User: The target is the Por secretion system C-terminal sorting domain from Chryseobacterium.

Target sequence: MGTLGTSEISNEKKKKNTINIYPNPVKDILYIKSSNEVTKAEIYDTVGRVINSMGVKENTVNVSDLPKGNYLIKLFLKDKVSVQKFIKD

Starting nanobody, numbered sequentially: QVQLQESGGGLVQPGGSLRLSCAASGSGFSDYNMGWYRQPPGKQREWVATITSEGFTFYADSVKGRFAISRDNAKNTVYLQMNDLKPEDTAVYYCNAELRDDDSWGQGTQVTVSS

Structure prediction before any mutation:
């Protein structure tokens, strides 16, 4: 997007910097759909404890070892962090 | 869609405190994850803190223990309390709102930490 913080922008017709994870619920492999590269992920339980931290390869995260339940995943991009919720089944 | 406006920036001495506010207009604020980013002079924008729609908070290592993000859904506002400010915290601070296809940014507020 053109300028940040001062002029521009404008013209973003839309957004576009979308990040989605699937499937949800997930059994083994969580897939990431993102317009920008995701290089790292951190998984947290619902009380905020970090469960795992890993690099992201081929836009996938292996969650087969997680107990069933609700989780948050923090996704690192070049200049943005996105936090998404998922259900492990 | 939301529109975001930051405020609360200014000049402060090292060790001082500031509280930034980001007011959102539009619908659905309580569903958004809200964040703060900053762009130091001559550097790329960097992530500072995030608060999810459920209220979970996350911080960059450089600000943990000094900054606190919070939100007030009744006022459609997110805050960044900045304590123990250091010269390296000098930057334009931007508010971000994220929900599925919506990735909205404010225009920024300047924070300058200098003797």
């Amino acid at each position: 997007m053109g300028t940040l913080g001062t002029s521009e922008i404008s013209n973003e017709k839309k957004k576009k910097n979308t990040i989605n994870i699937y499937p949800n619920p997930v059994k083994d492999i969580l897939y990431i759909k993102s317009s920008n590269e995701v290089t790292k992920a951190e998984i947290y339980d619902t009380v905020g404890r970090v469960i795992n931290s890993m690099g992201v390869k081929e836009n996938t995260v292996n969650v087969s070892d997680l107990p069933k339940g609700n989780y948050l995943i923090k996704l690192f991009l070049k200049d943005k962090v996105s936090v998404q919720k998922f259900i492990k089944d | 869609q939301v529109q975001l406006q930051e405020s609360g920036g200014g000049l402060v001495q090292p060790g001082g405190s500031l509280r930034l506010s980001c007011a959102a207009s539009g619908s659905g604020f309580s569903d958004y994850n809200m964040g703060w980013y900053r762009q130091p002079p001559g550097k790329q924008r960097e992530w500072v803190a995030t608060i999810t729609s459920e209220g979970f908070t996350f911080y960059a290592d450089s600000v943990k223990g000094r900054f606190a993000i919070s939100r007030d859904n009744a006022k459609n506002t997110v805050y960044l309390q900045m304590n123990d400010l250091k010269p390296e915290d000098t930057a334009v601070y931007y508010c971000n709102a994220e929900l599925r296809d919506d990735d909205s940014w404010g225009q920024g507020t300047q924070v300058t930490v200098s003797s």

Reply: All structures and binding effects here are computed predictions, not experimental measurements.

User: The first round is E98D in the binder's CDR3, where E98 hydrogen-bonds to target S82. What happens?

Reply: Predicted affinity decreases, so the starting design remains the parent sequence. D98 forms a salt bridge with target K80, but the S82 bond disappears, as does binder N96's bond to K80. The shorter acid seems to give up more than it gains here.

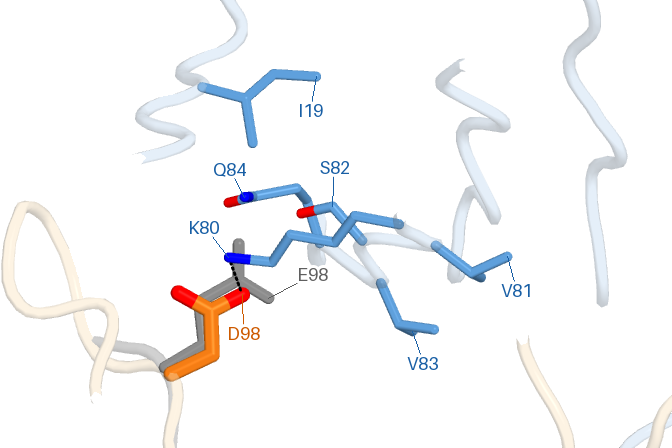
E98D near target K80 and S82, with the old side chain gray, the new one orange and target residues blue. Here and below, any dashes link polar atoms that lie close in one sampled model; the text counts only contacts that most of the models share.

User: What about F58I in CDR2? F58 rests against target Y44, K74 and V83.

Reply: The modelled interface improves, and this becomes the parent sequence. I58 keeps all three partners, while binder T50 replaces T52 against target V83. A compact, branched hydrophobe probably lets its neighbors settle more snugly.

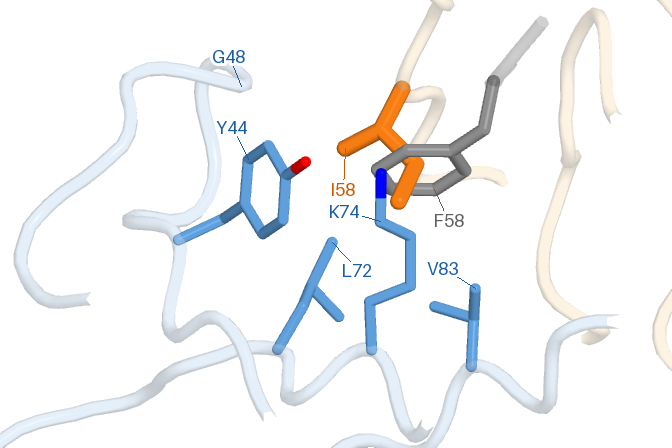
F58I beside target Y44, K74 and V83.

User: And E98D with R100G? E98 now contacts target K80 and S82, while R100 skims the target from N17 to N20.

Reply: Computed binding goes up, and both substitutions join the parent sequence. The pose shifts. D98 holds target K80 and S82 and adds hydrogen bonds to N17 and the V83 backbone. The backbone of G100 bonds to target N17 and K80, and that of L99 to T18. Since E98D alone was unfavorable earlier, glycine may let the loop lie close enough to suit the shorter acid.

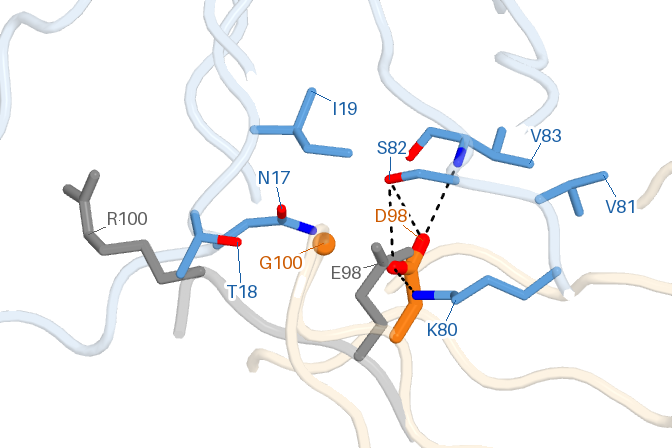
E98D and R100G near target N17, K80 and S82, with the old binder laid onto the new pose.

User: Next come Y32L and N33V in CDR1, with S53D and E54D in CDR2. N33 bonds to the target's V83 backbone, E54 grazes target K85, and the others have no steady partner.

Reply: This variant is expected to be a stronger binder, and all four carry forward. D54 forms a salt bridge with target K85, L32 and V33 lightly touch target K16 and V83 respectively, and D53 stays free. The charge pair may help, but no substitution can be credited individually.

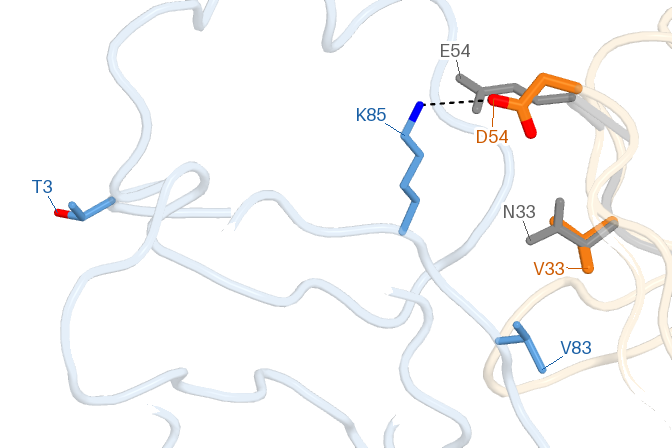
E54D and N33V near target V83 and K85.

User: How do L99Y and D103W fare? L99's backbone bonds to target T18, and D103 pairs with target K80.

Reply: The design is predicted to bind worse. Y99 keeps the backbone bonds and reaches target K16, while W103 lies against target D79 and K80. The extra packing may not repay the lost salt bridge.

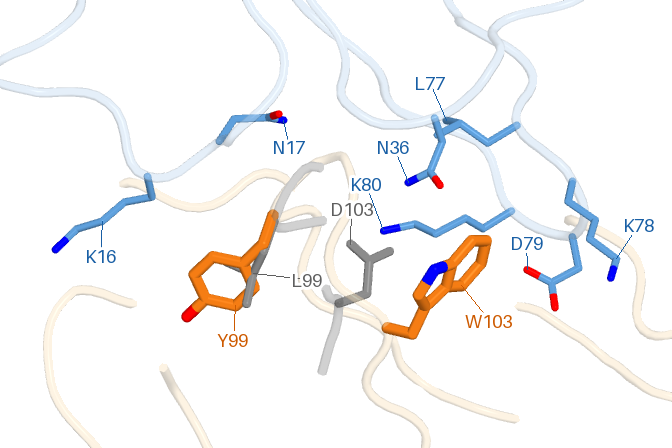
L99Y and D103W near target K16, D79 and K80.

User: What does G100N do? G100 bonds through its backbone to target N17 and K80.

Reply: Computed binding goes down. N100 bonds to the target's N17 backbone and touches T18 and I19, but binder D98 and L99 lose their backbone bonds to N17 and T18. A side chain here probably disturbs the loop's close fit.

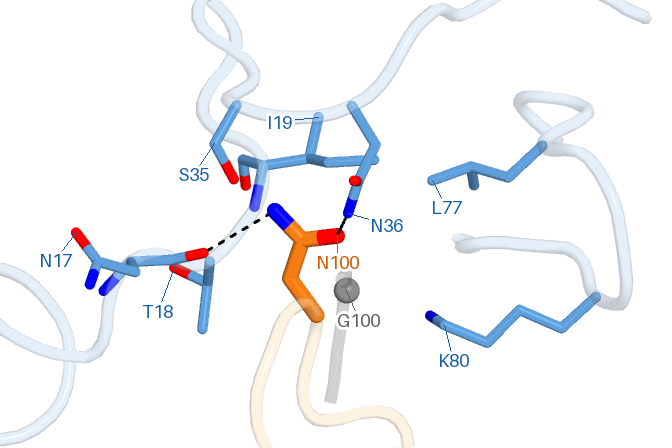
G100N beside target N17, T18 and I19.

User: Consider G28Y, D98E, L99F and D101G. G28 brushes target K16, D98 links target N17, K80, S82 and V83, L99 bonds to target T18, and D101 contacts target T18, S35 and N36.

Reply: Predicted affinity decreases sharply, and the pose shifts. E98 retains only target S82, Y28 and F99 have no steady partners, and G101 makes glancing contacts. Binder G100 also loses its bonds, suggesting that the CDR3 contacts depend on one another.

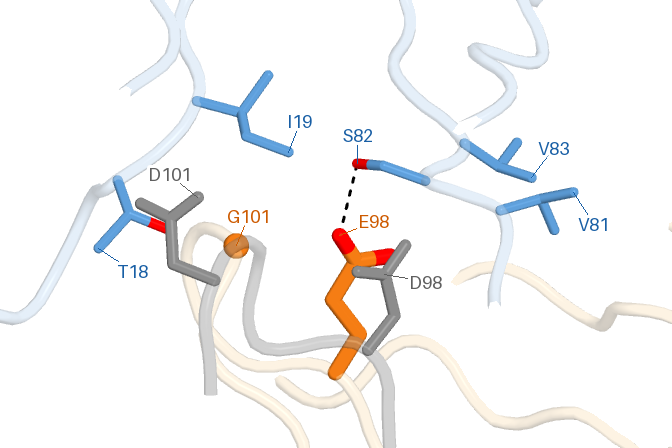
D101G and D98E near target T18 and S82, with the old binder laid onto the new pose.

User: What about S27M and F56L? S27 grazes target K16, and F56 rests on target T46 and K85.

Reply: Computed binding is about the same, so the parent sequence stays. M27 has no steady contact, and L56 keeps target T46 while trading K85 for L72. Position 56 apparently does not require an aromatic ring.

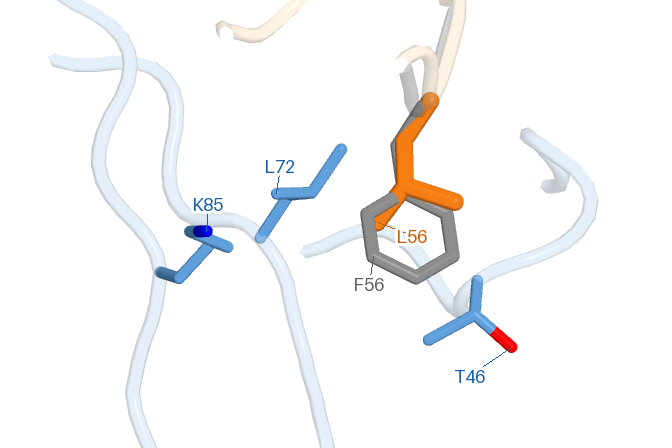
F56L beside target T46, L72 and K85.

User: Now L32Y, V33D, D53S and I58F. L32 and V33 brush target K16 and V83, D53 is free, and I58 sits on target Y44, K74 and V83.

Reply: The variant is predicted to bind far worse, with no reliable pose from which to read contacts. Placing a charge near hydrophobic target V83 and restoring the less favored F58 could both contribute.

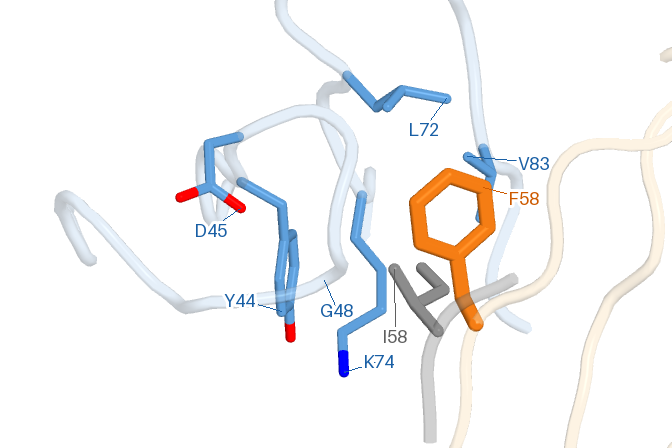
I58F near target Y44, K74 and V83.

User: And S27L with T50I? S27 just reaches target K16, and T50, in CDR2, packs against target V83.

Reply: The modelled interface deteriorates greatly. L27 has no steady partner, and I50 still touches target V83, but binder I58 no longer does. Since methionine at 27 appeared tolerable, crowding by I50 is the likelier cause, though it is not isolated.

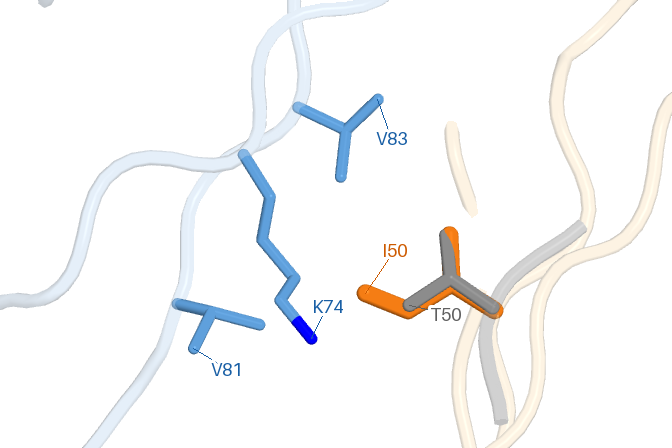
T50I beside target K74, V81 and V83.

User: What follows from F56H and G100Y? F56 lies on target T46 and K85, and G100's backbone bonds to target N17 and K80.

Reply: The result is expected to be a weaker binder. H56 bonds to the target's T46 backbone and Y100 to target N36. However, binder D98 loses its N17 bond and K80 salt bridge, and L99 loses a bond to T18. The tyrosine probably displaces the loop.

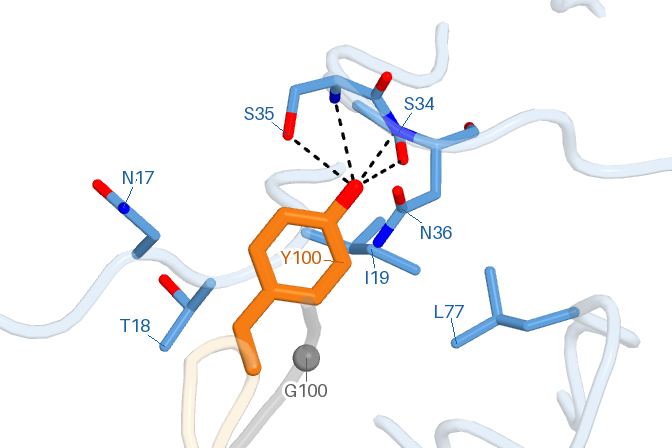
G100Y near target T18 and N36, with the old binder laid onto the new pose.

User: What about D31P in CDR1? D31 has no steady contact with the target.

Reply: Predicted affinity decreases. P31 has no steady contact either, so the contacts do not explain this result.

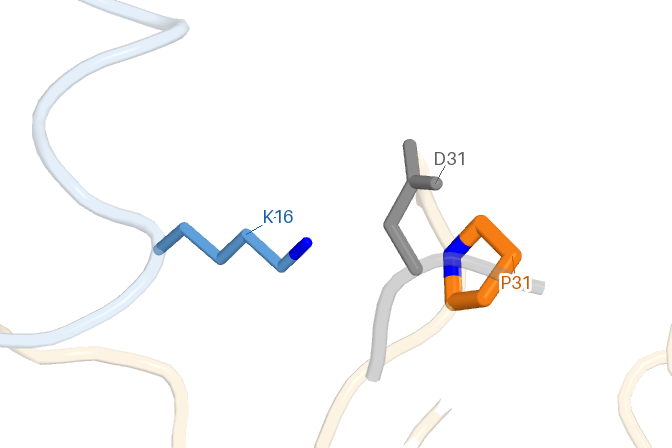
D31P with target K16.

User: Take L32Y, T57I, D98Q and G100S. L32 and T57 skim target K16 and G48, D98 bonds to target N17, K80, S82 and V83, and G100 to N17 and K80.

Reply: Computed binding goes down steeply. Y32 loses contact, I57 still skims target G48, and Q98 and S100 touch the target only lightly. Binder L99 also loses its hold on target T18. Removing the charge at 98 while adding bulk at 100 plausibly loosens CDR3.

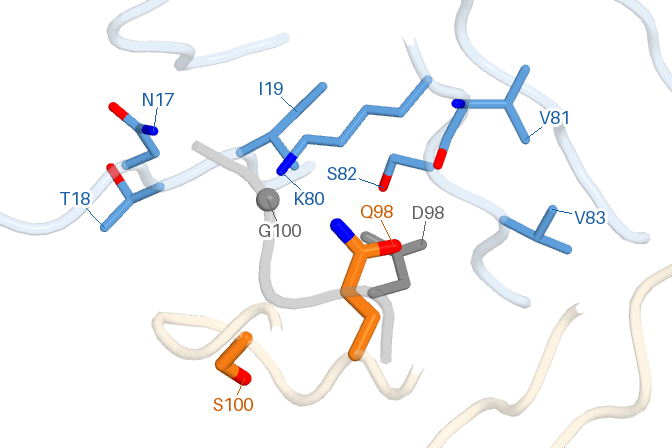
D98Q and G100S near target N17, K80 and S82.

User: How about I58S alone? I58 packs against target Y44, K74 and V83.

Reply: This is expected to be a much weaker binder. S58 only grazes target Y44 and K74, and binder T52 leaves target L72. Serine is probably too small and polar to cover this patch.

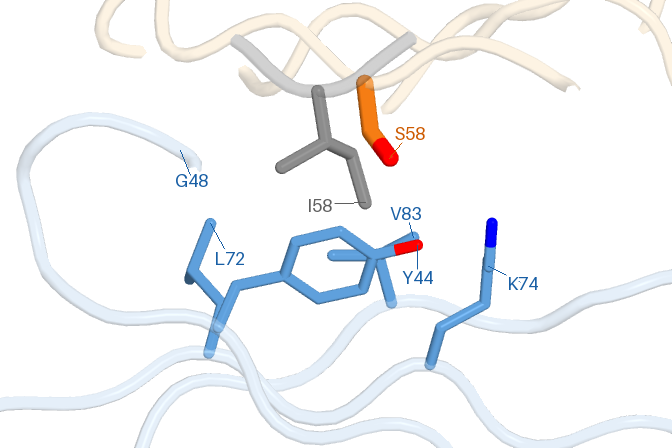
I58S beside target Y44, K74 and V83.

User: And V33P with I58Y? V33 brushes target V83, while I58 covers target Y44, K74 and V83.

Reply: Predicted affinity decreases greatly, and no dependable pose emerges. Tyrosine may be too bulky where isoleucine outdid phenylalanine, or proline may distort CDR1.

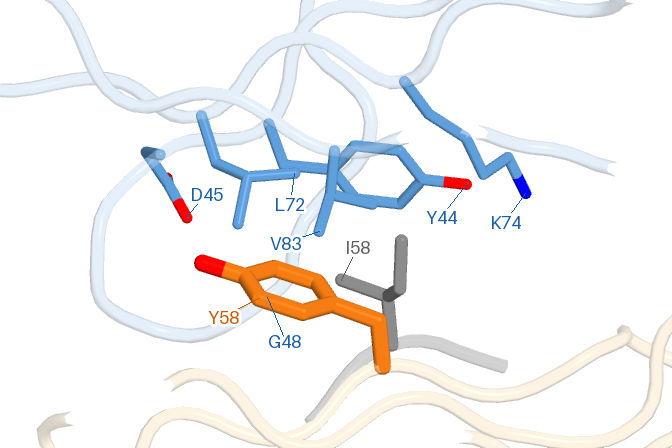
I58Y near target Y44, K74 and V83.

User: What about D98S and G100F? Both original residues bond to target N17 and K80, and D98 also to S82 and V83.

Reply: The design is predicted to bind much worse, and its placement is uncertain. The pair removes an acid facing a target lysine and puts a large ring where the backbone approached closely, and either could be costly.

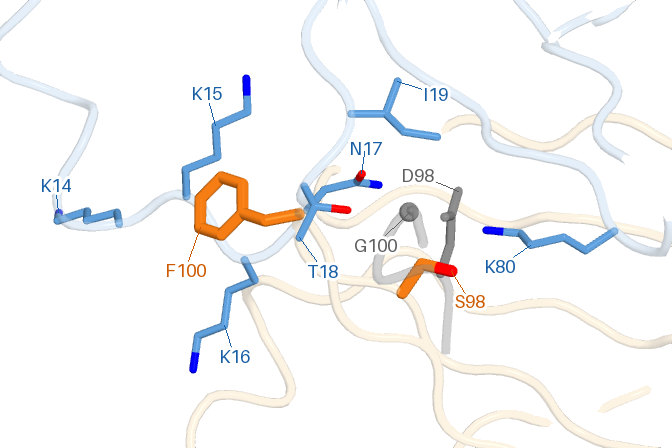
G100F and D98S near target N17 and K80, with the variant laid onto the earlier design's pose.

User: Consider T52P, D98E, G100S and D103L. T52 touches target L72, D98 and G100 hold target N17 and K80, and D103 also pairs with K80.

Reply: The modelled interface deteriorates severely, and the binder adopts a different pose. P52 meets target Y22, E98 and L103 meet target N24, and S100 skims target K16 and N17. Losing the contacts around K80 may remove what held the original orientation.

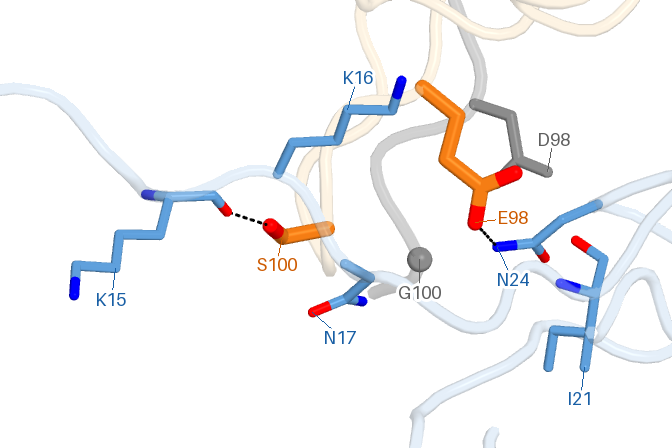
D98E and G100S near target K16, N17 and N24, with the old binder laid onto the new pose.

User: How do D54V, D98Y, D101S and D103L fare? D54 pairs with target K85, D98 and D103 with target K80, and D101 bonds to target T18 and N36.

Reply: Computed binding goes far down, with no trustworthy pose. Stripping these acids from a binder facing target lysines likely destroys the charge complementarity, though their separate effects are unknown.

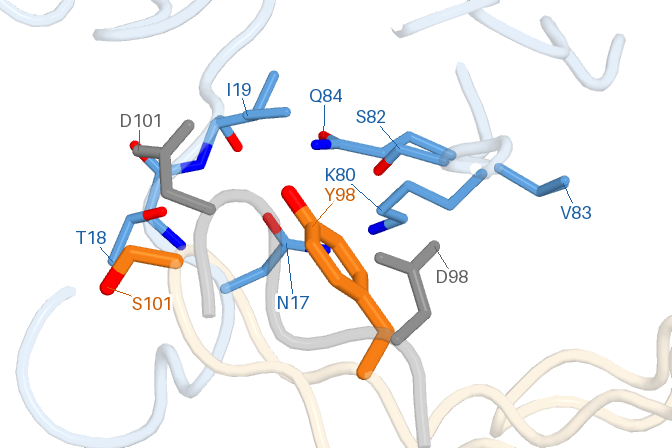
D101S and D98Y near target T18, K80 and S82, with the variant laid onto the earlier design's pose.

User: And D54E with G100R? D54 forms a salt bridge with target K85, and G100's backbone bonds to target N17 and K80.

Reply: The variant is predicted to bind worse. E54 keeps the salt bridge and R100 rests on target T18, but binder D98 loses its N17 bond and K80 salt bridge. This again suggests that a side chain at 100 disrupts the loop.

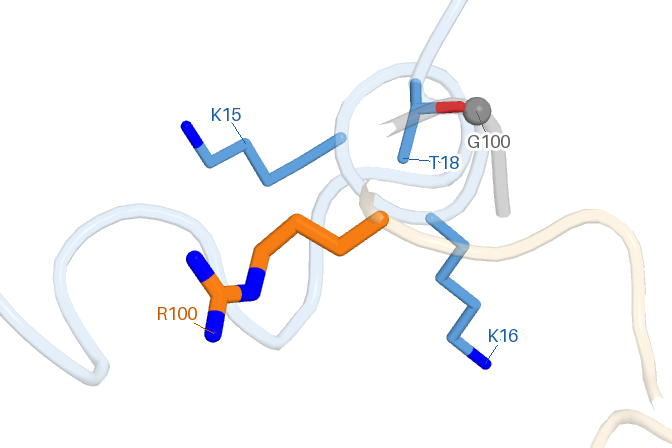
G100R near target K16 and T18, with the old binder laid onto the new pose.

User: Which design comes out best overall?

Reply: The parent sequence from round four, carrying Y32L, N33V, S53D, E54D, F58I, E98D and R100G. It is predicted to bind far better than the starting design, with a confidently modelled interface.

Final sequence: QVQLQESGGGLVQPGGSLRLSCAASGSGFSDLVMGWYRQPPGKQREWVATITDDGFTIYADSVKGRFAISRDNAKNTVYLQMNDLKPEDTAVYYCNADLGDDDSWGQGTQVTVSS

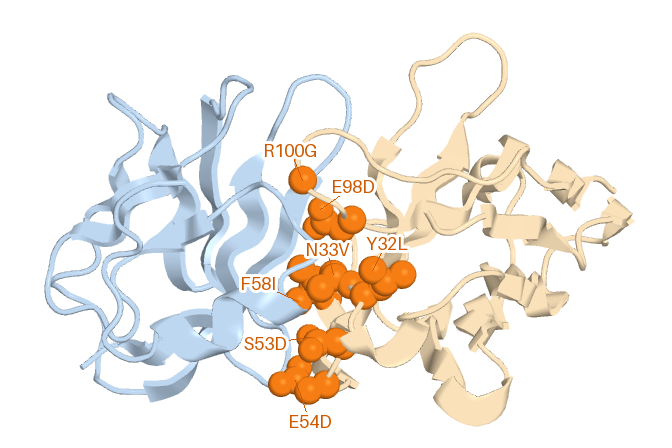
The whole final complex, with the target pale blue, the binder pale orange and side chains that differ from the start as orange spheres.

User: What does this target want from a binder?

Reply: The predictions favor acids facing its lysines: binder D98 and D103 at target K80, and D54 at K85. They favor a close-lying CDR3, with glycine at 100, backbone bonds to target N17 and T18, and D101 reaching target N36.

On the target's strands, they favor moderately sized side chains: isoleucine at binder 58 against Y44, K74 and V83, threonine at 50, and phenylalanine or apparently leucine at 56. Binder framework residues Y37, W47 and W105 add packing around target K80 and V81, though they were never varied.

The predictions argue against a side chain at 100, serine or an aromatic ring at 58, and proline at 31. Less certainly, because those substitutions came in groups, they discourage enlarging position 50 or removing the CDR3 acids.